Designing an antibody Fv against a Sphingomonadales DUF6265 protein

This site asks a binder to cover a polar surface of strands and loops, where acidic and basic side chains lie among a few hydrophobic ones. Burying a charge costs it its water, so shape and charge have to be matched together. The target is a DUF6265 domain-containing protein from Sphingomonadales, possibly a single domain of it. All structures here are modeled, and the effects on binding are estimates that no experiment has tested.

Target sequence: MHRQYWIASTACMALALPASAQESDLGWLVGKWCTEKSEAARTTTCETWTPIGNGVMRGLGKTLHERYITIDEQMEIRRDGEGFVLHSEPIRQKPTNFFARGVQPAMAVRFENRAHDYPQVVRYWREGDMLMAEISLADGSKPRRWTYRREPVPE

Starting Fv: VH: QVQLVQSGAEVKKPGASVKVSCKASGYTDDDYGITWVRQAPGQGLEWMGWIDPYIGSTNYAQRLQGRVTMTTDTSTSTAYMELRSLRSDDTAVYYCARHEPLPLHGAIVWFDPWGQGTLVTVSS VL: DIQMTQSPSSLSASVGDRVTITCRASQSIRNYLNWYQQKPGKAPKLLISAASVLESGVPSRFSGSGSGTDFTLTISSLQPDDFATYYCQQAYGSEFTFGQGTKLEIK

The predicted pose of the binder on its target:
């Protein structure tokens, strides 16, 4: 029960910053991101993405239910020509690569692998101060979406 | 709170089929997985399989492949488990249970809540 | 597939006793293990998730520990309500298999 809830309280009036060349290395994805807790949501899903170092951006997927945490997936993003490769290692599945070929739109990235059963597409993009994540089939059907807010850095 | 209510007990002959229903009631959202577990008299719990109603994917226990079908009707919030070619050793209480969908991150799942169970008796 | 072996298969104990039930996985399942309690004629009830996390409404005398392949369920001081059958269940593999159960009876 980590269903996304529509949060309409984004007040981004200070968003005069253009999507600039600093977006080309996915810096807009860096941070600790969690779904918003509510009475209807039994779980919170989080992703932590590190700044690129030695050509690699490292990701960690986890699920929180009340007071326990599972660390479910290790991820890496590497540059691949003008694009990127997402390497995903979930606990239950074979490691899988998803490809974002060519130049990506500002503050957005789309990874694809049509040979995978589900998902075939993994998307990230920013909407104001939120990070959006979505998985789907290649034709966009059967989407599953998370709305993340940036969590304060505890360290 | 969420409750899972199952269909009533059934008596079947060997070779027949049975279809057990599991209806979610109370406050729910539609993003749940449903697991089926059975328990023969005096025996332990045996996992049978799960269904993710949203994407329609299923995963069946190897020992039941070819004999079991799990489906859902999202308009009625009801899951179904059909077991075919029944044998006397299929006599058991059949439970449904809720769990989180199996996401890309491979989150741990647990079964909560459970249905009340459906006794299926297979006898000549 | 991942086999779960519980020990002991049955156990007699008195009210007030400390009881330990073990569960062993045939390969590492990290902390992806849940514990259930089942009373006769009733559906199983979730006690502990993720090896050690006590579910809401479960008495604090229950605790779980372990990771990898070896796990324990401990009841620090048995109460009359605790006489039941206990199951571990792994959630790491493609099939979510249960241990064979441990029946806890009053001595």
């Amino acid at each position: 029960m980590h269903r996304q809830y529509w949060i309409a309280s984004t007040a981004c009036m200070a968003l005069a910053l253009p999507a600039s060349a600093q977006e080309s290395d996915l810096g807009w994805l860096v941070g600790k991101w969690c779904t918003e807790k509510s009475e209807a949501a039994r779980t919170t899903t989080c992703e932590t993405w590190t700044p690129i170092g030695n050509g690699v951006m490292r990701g960690l997927g986890k699920t929180l239910h009340e007071r326990y945490i599972t660390i479910d997936e290790q991820m890496e993003i590497r540059r691949d020509g003008e694009g990127f490769v997402l390497h995903s290692e979930p606990i239950r599945q074979k490691p899988t690569n998803f490809f974002a070929r060519g130049v990506q739109p500002a503050m957005a990235v789309r990874f694809e692998n049509r040979a995978h059963d589900y998902p075939q597409v993994v998307r990230y993009w920013r909407e104001g101060d939120m990070l959006m994540a979505e998985i789907s089939l290649a034709d966009g059907s059967k989407p599953r979406r998370w709305t993340y807010r940036r969590e304060p850095v505890p360290e | 709170q969420v409750q899972l209510v199952q269909s009533g007990a059934e008596v079947k002959k060997p070779g027949a089929s049975v279809k057990v229903s599991c209806k979610a009631s109370g406050y729910t959202d539609d993003d749940y997985g449903i697991t089926w577990v059975r328990q023969a008299p005096g025996q332990g719990l045996e996992w049978m399989g799960w269904i993710d109603p949203y994407i329609g994917s299923t995963n069946y226990a190897q020992r039941l492949q070819g004999r079991v079908t799990m489906t859902t009707d999202t308009s009625t919030s009801t899951a179904y488990m059909e077991l075919r070619s029944l044998r006397s050793d299929d006599t058991a209480v059949y439970y449904c249970a809720r769990h989180e969908p199996l996401p890309l991150h491979g989150a741990i799942v647990w079964f909560d809540p459970w249905g009340q169970g459906t006794l299926v008796t297979v006898s000549s | 597939d991942i086999q779960m072996t519980q020990s002991p298969s049955s156990l007699s104990a008195s009210v007030g006793d400390r009881v330990t039930i073990t569960c062993r996985a045939s390969q590492s399942i990290r902390n992806y293990l849940n514990w259930y309690q089942q009373k006769p004629g009733k559906a199983p009830k979730l006690l502990i998730s993720a090896a050690s996390v006590l579910e809401s409404g479960v008495p604090s005398r229950f605790s779980g520990s372990g990771s990898g392949t070896d796990f324990t369920l401990t009841i620090s001081s048995l109460q009359p309500d605790d006489f039941a059958t206990y199951y571990c269940q792994q959630a790491y593999g493609s099939e979510f298999t249960f241990g064979q159960g441990t029946k806890l009876e009053i001595k």

Residues are numbered sequentially along each chain, not by an antibody scheme. The starting Fv is the first lead. Its VH D31 and D52 form salt bridges with target R144, VH H105 hydrogen-bonds to target E47 and E73, and VL Y32 and Y92 rest against target I91.

1. With VH I55V/L104K and VL S94R, predicted binding improves. In CDR-H3, VH L104 only grazes target E73, whereas lysine forms salt bridges with target E47 and E73 and lies against W146. A long chain with a charged tip suits acids beside an aromatic ring, making this the likeliest source of the gain, though it is not tested alone. VH V55 keeps target Y118 but loses K142, and VL 94 barely reaches target R92 before or after. The pose shifts, and VH H105 leaves target M75. This design becomes the current lead.

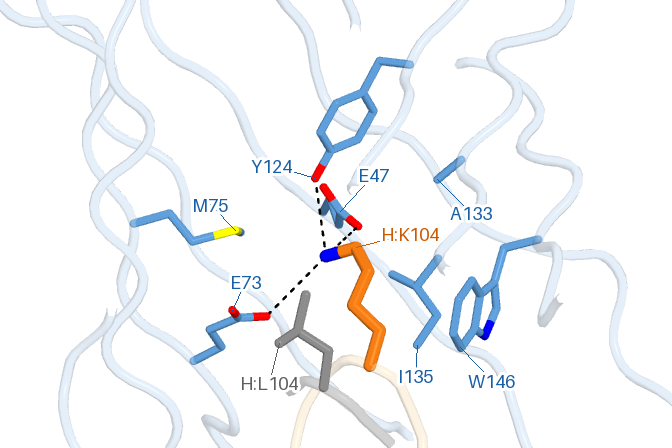
VH L104K near target E47, E73 and W146, with the old side chain gray, the new one orange and target residues blue. Each close-up shows one of several predicted models, with close polar atoms joined by dashes; the text counts only contacts that most of the models share.

2. When it comes to VH G106L and VL V53L/A91K, predicted binding gets much worse. In the current lead, VH G106 skims target D72, I91 and R92, VL V53 rests on target R67, and the VL A91 backbone hydrogen-bonds to target R92. The variant cannot be placed reliably, so its contacts are unknown. Leucine may crowd the CDR-H3 loop, or lysine may repel target R92.

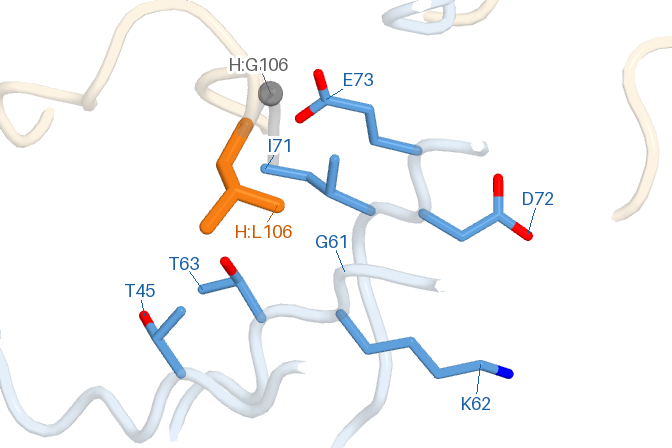
VH G106L with target T63, I71, D72 and E73.

3. The VH D52Y/A107R and VL V53W variant loses much of the current lead's predicted strength. No dependable pose emerges. Tyrosine removes the charge that pairs VH D52 with target R144. Arginine and tryptophan add bulk where VH A107 meets target T63 and R92 and VL V53 meets target R67. Any of these could be responsible.

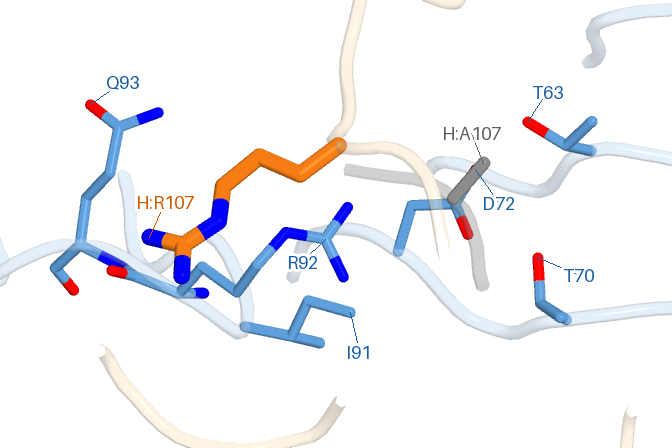
VH A107R, laid onto the earlier design's pose, with target T63, D72 and R92.

4. Following VH A107G/W110Y and VL G93A, predicted binding is enhanced. VH A107 lies against target T63 and makes a backbone hydrogen bond to R92, while the glycine backbone bonds to target T70 and D72 instead. Dropping the methyl group may let the loop settle against this strand. VH Y110 gives up the tryptophan's contact with target Y68, and VL 93 remains marginal to target R92. The individual contributions are unresolved, and all three mutations pass into the current lead.

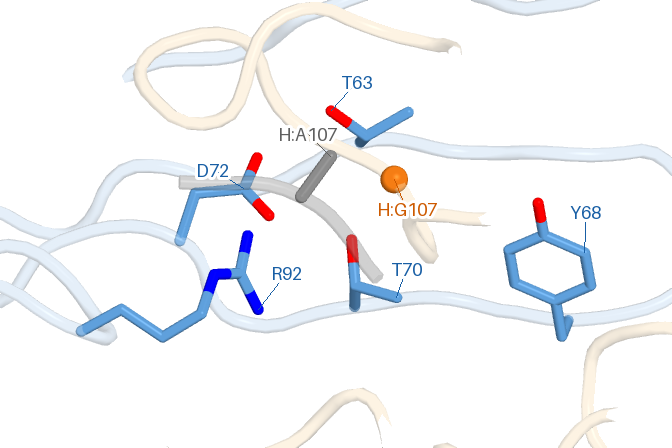
VH A107G with target T63, T70, D72 and R92.

5. The next mutations are VH L102G/H105P and VL R94S, and the predicted outcome is a steep decline. VH 102 loses a faint contact with target R144. VH H105, here only brushing target R92, R144 and W146, becomes a proline that grazes target D72. VL 94 stays at the fringe of target R92. Such light contacts explain little, but the pose shifts, suggesting that glycine and proline reshape CDR-H3.

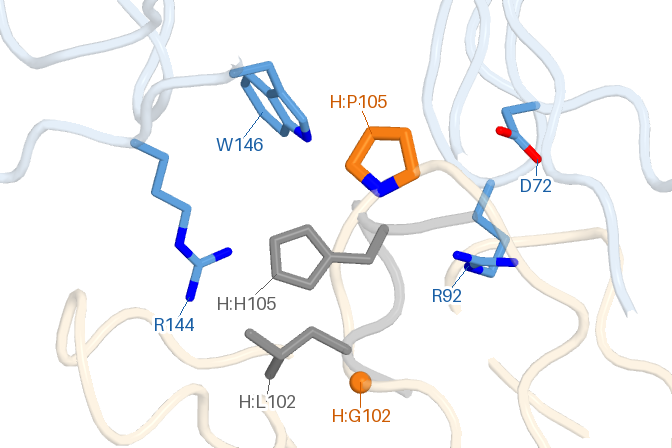
VH H105P and L102G with target D72, R92, R144 and W146.

6. Predicted binding with VH P103I/G107L and VL R30D worsens sharply. In the current lead, the VH P103 backbone bonds to target R92, the VH G107 backbone bonds to target T70 and D72, and VL R30 skims target I71 and I91. The model finds no convincing placement for the variant. Leucine may obstruct the close approach that glycine allows, although the lost proline and reversed charge could also matter.

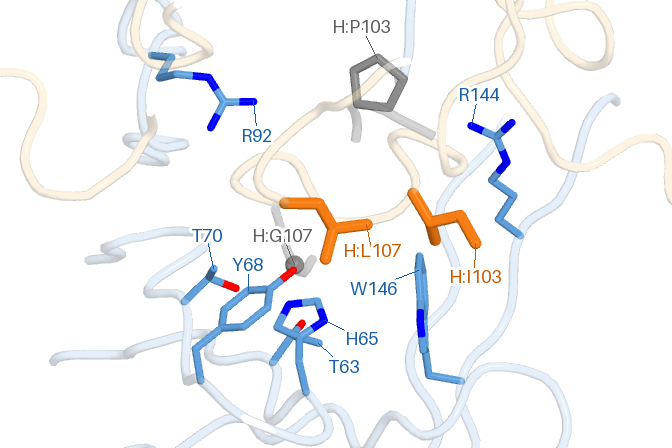
VH G107L and P103I with target T63, T70, R92 and R144.

7. As for VH Y54D and VL S52E, predicted binding suffers heavily. In CDR-H2, VH Y54 lies across target K142, P143 and R144 and hydrogen-bonds to the P143 backbone. Aspartate retains only the bond from its own backbone to target K142, gaining no salt bridge despite the basic neighbors. VL 52 has no steady contact either way, so the lost ring is the more evident explanation.

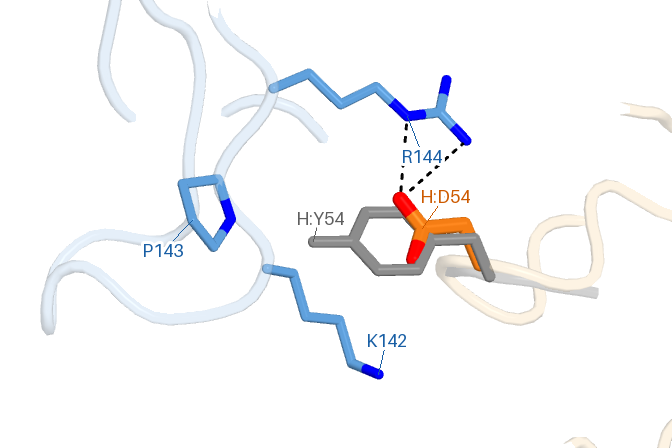
VH Y54D with target K142, P143 and R144.

8. With VH D52T/P103A and VL Y32P, predicted binding gets far worse. The pose is too uncertain to read. Threonine cannot replace the VH D52 salt bridge to target R144, and alanine loosens the loop where VH P103 bonds to target R92. Proline lacks the ring and hydroxyl of VL Y32, which covers target T70 and I91 and bonds to the I71 backbone. These losses cannot be separated.

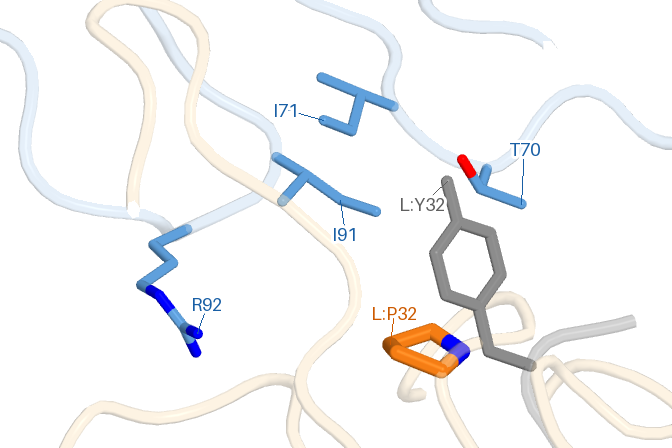
VL Y32P with target T70, I71, I91 and R92.

9. The VH D31S/V55S/G106Y variant is predicted to be much weaker than the current lead. It has no trustworthy pose. Serines replace VH D31, at the edge of target R144, and VH V55, which rests on target Y118. VH G106 passes close to target T63, T70 and D72, where a tyrosine ring may not fit.

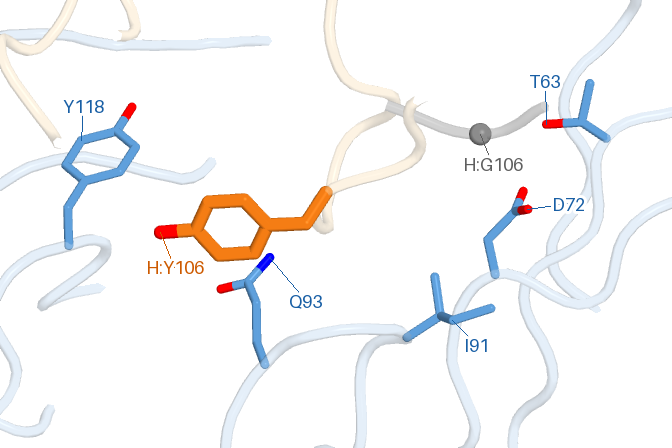
VH G106Y, laid onto the earlier design's pose, with target T63, D72 and I91.

10. After VH L102Y/G107R and VL R30K, predicted binding is greatly reduced. Again the complex cannot be modeled with confidence. VH L102 only brushes target R144, and VL R30, lightly touching target I71 and I91, keeps its charge as lysine. Suspicion falls on VH 107, whose glycine backbone meets target T70 and D72: every design with a large residue there fares badly, though always alongside other mutations.

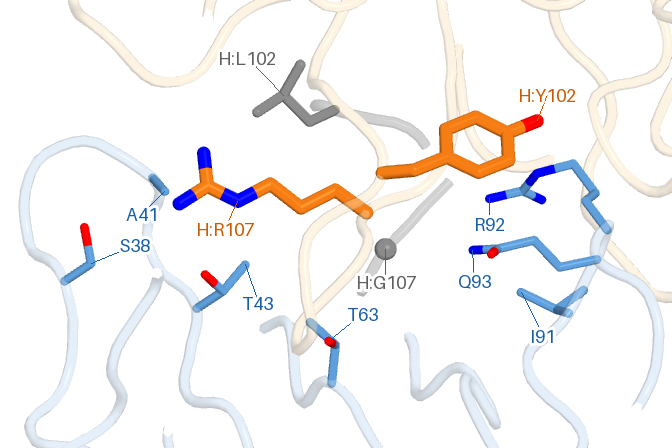
VH G107R and L102Y, laid onto the earlier design's pose, with target T63, I91 and R92.

11. The binder receives VH L102N and VL S52R, and the predicted outcome is an improvement. VH N102 drops the slight contact with target R144. In CDR-L2, VL 52 goes from no steady contact to a backbone hydrogen bond with target R67, and VL V53 gains packing on target H65. A better-seated CDR-L2 may outweigh the repulsion between the two arginines, though the asparagine could also contribute. Both mutations join the current lead.

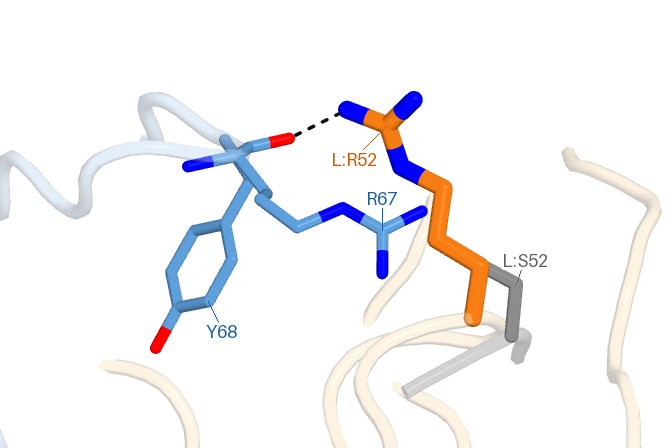
VL S52R with target R67 and Y68.

12. Predicted binding with VH D30L and VL R94L worsens greatly. No reliable pose is found. VH D30 has no steady target contact and VL R94 only grazes target R92, so the contacts do not explain the loss.

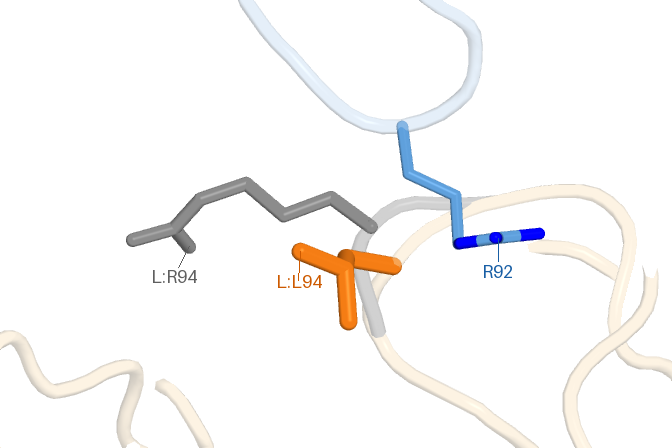
VL R94L, laid onto the earlier design's pose, with target R92.

13. In the case of VH P103G/H105G/G106S, predicted binding suffers. In the current lead, VH H105 hydrogen-bonds to target E47 and E73 and packs against G61 and D72 as well, whereas glycine makes only glancing contacts. VH 103 loses its light touch on target T45 and T63, while VH S106 gains a backbone bond to target R92. The pose shifts, taking away the VL R52 bond to target R67 and the VL V53 contact with target H65. Losing the histidine and loosening the loop probably outweigh the new bond.

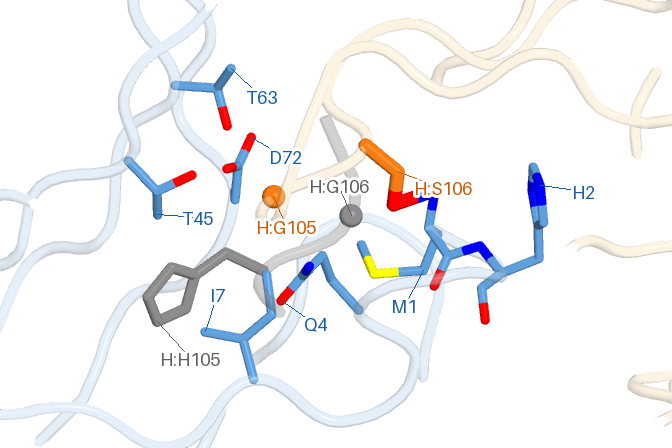
VH H105G and G106S with target T45, T63 and D72.

14. With VH Y54R/P103A and VL F96I, predicted binding gets much worse. VH R54 keeps the hydrogen bonds to target K142 and P143, but loses the ring's packing and brings positive charge near target R144. VL I96 barely reaches target R92, which phenylalanine packs against. VH A103 trades faint contacts with target T45 and T63 for one with W146. VH G107 also loses its bond to target D72, and VH I108 leaves target Y68 and T70. New contacts, including VH V109 on target R92 and VL A50 on target H65, apparently do not compensate.

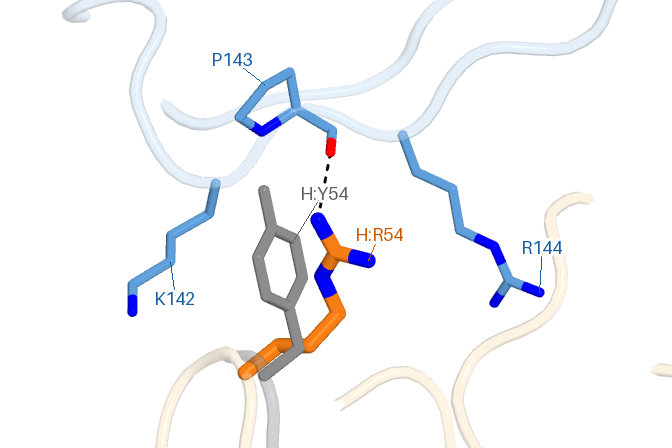
VH Y54R with target K142, P143 and R144.

The best design overall is design 11, which carries VH I55V/L102N/L104K/A107G/W110Y and VL S52R/G93A/S94R. Its interface is modeled with confidence, and its predicted binding is far better than that of the starting Fv.

Final Fv: VH: QVQLVQSGAEVKKPGASVKVSCKASGYTDDDYGITWVRQAPGQGLEWMGWIDPYVGSTNYAQRLQGRVTMTTDTSTSTAYMELRSLRSDDTAVYYCARHEPNPKHGGIVYFDPWGQGTLVTVSS VL: DIQMTQSPSSLSASVGDRVTITCRASQSIRNYLNWYQQKPGKAPKLLISAARVLESGVPSRFSGSGSGTDFTLTISSLQPDDFATYYCQQAYAREFTFGQGTKLEIK

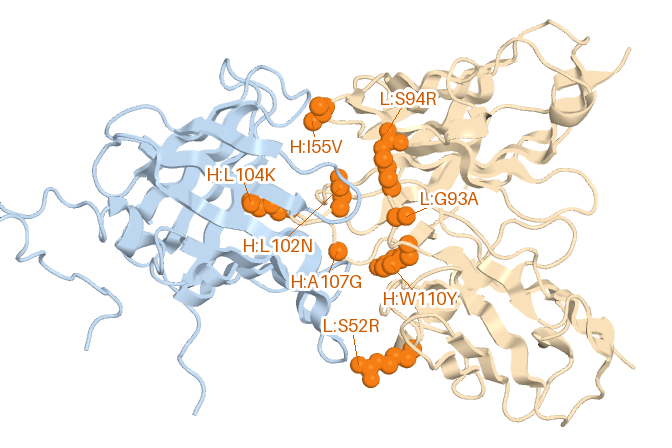
The final complex, with the target pale blue, the binder pale orange and side chains that differ from the start as orange spheres.

No mutation is tested alone, so the preferences are inferred. Around target K142 to R144, the predictions favor acids at VH 31 and 52 and tyrosine at VH 54, with VH V55 on target Y118. At target E47 and E73, they favor lysine at VH 104 and histidine at VH 105. Glycine at VH 107 brings the backbone to target D72, while VH I108 covers target Y68 and T70. Aromatic rings at VL 32, 92 and 96 suit target I91 and R92, and VL A50, R52 and V53 meet the target's H65 to Y68 stretch. The predictions argue against bulk at VH 106 or 107, charged replacements for VH Y54, and removal of VH D52 or H105. Designs lacking VH P103 or the acquired VL R94 also fare poorly, so sparse contact is no assurance that a position is free to change.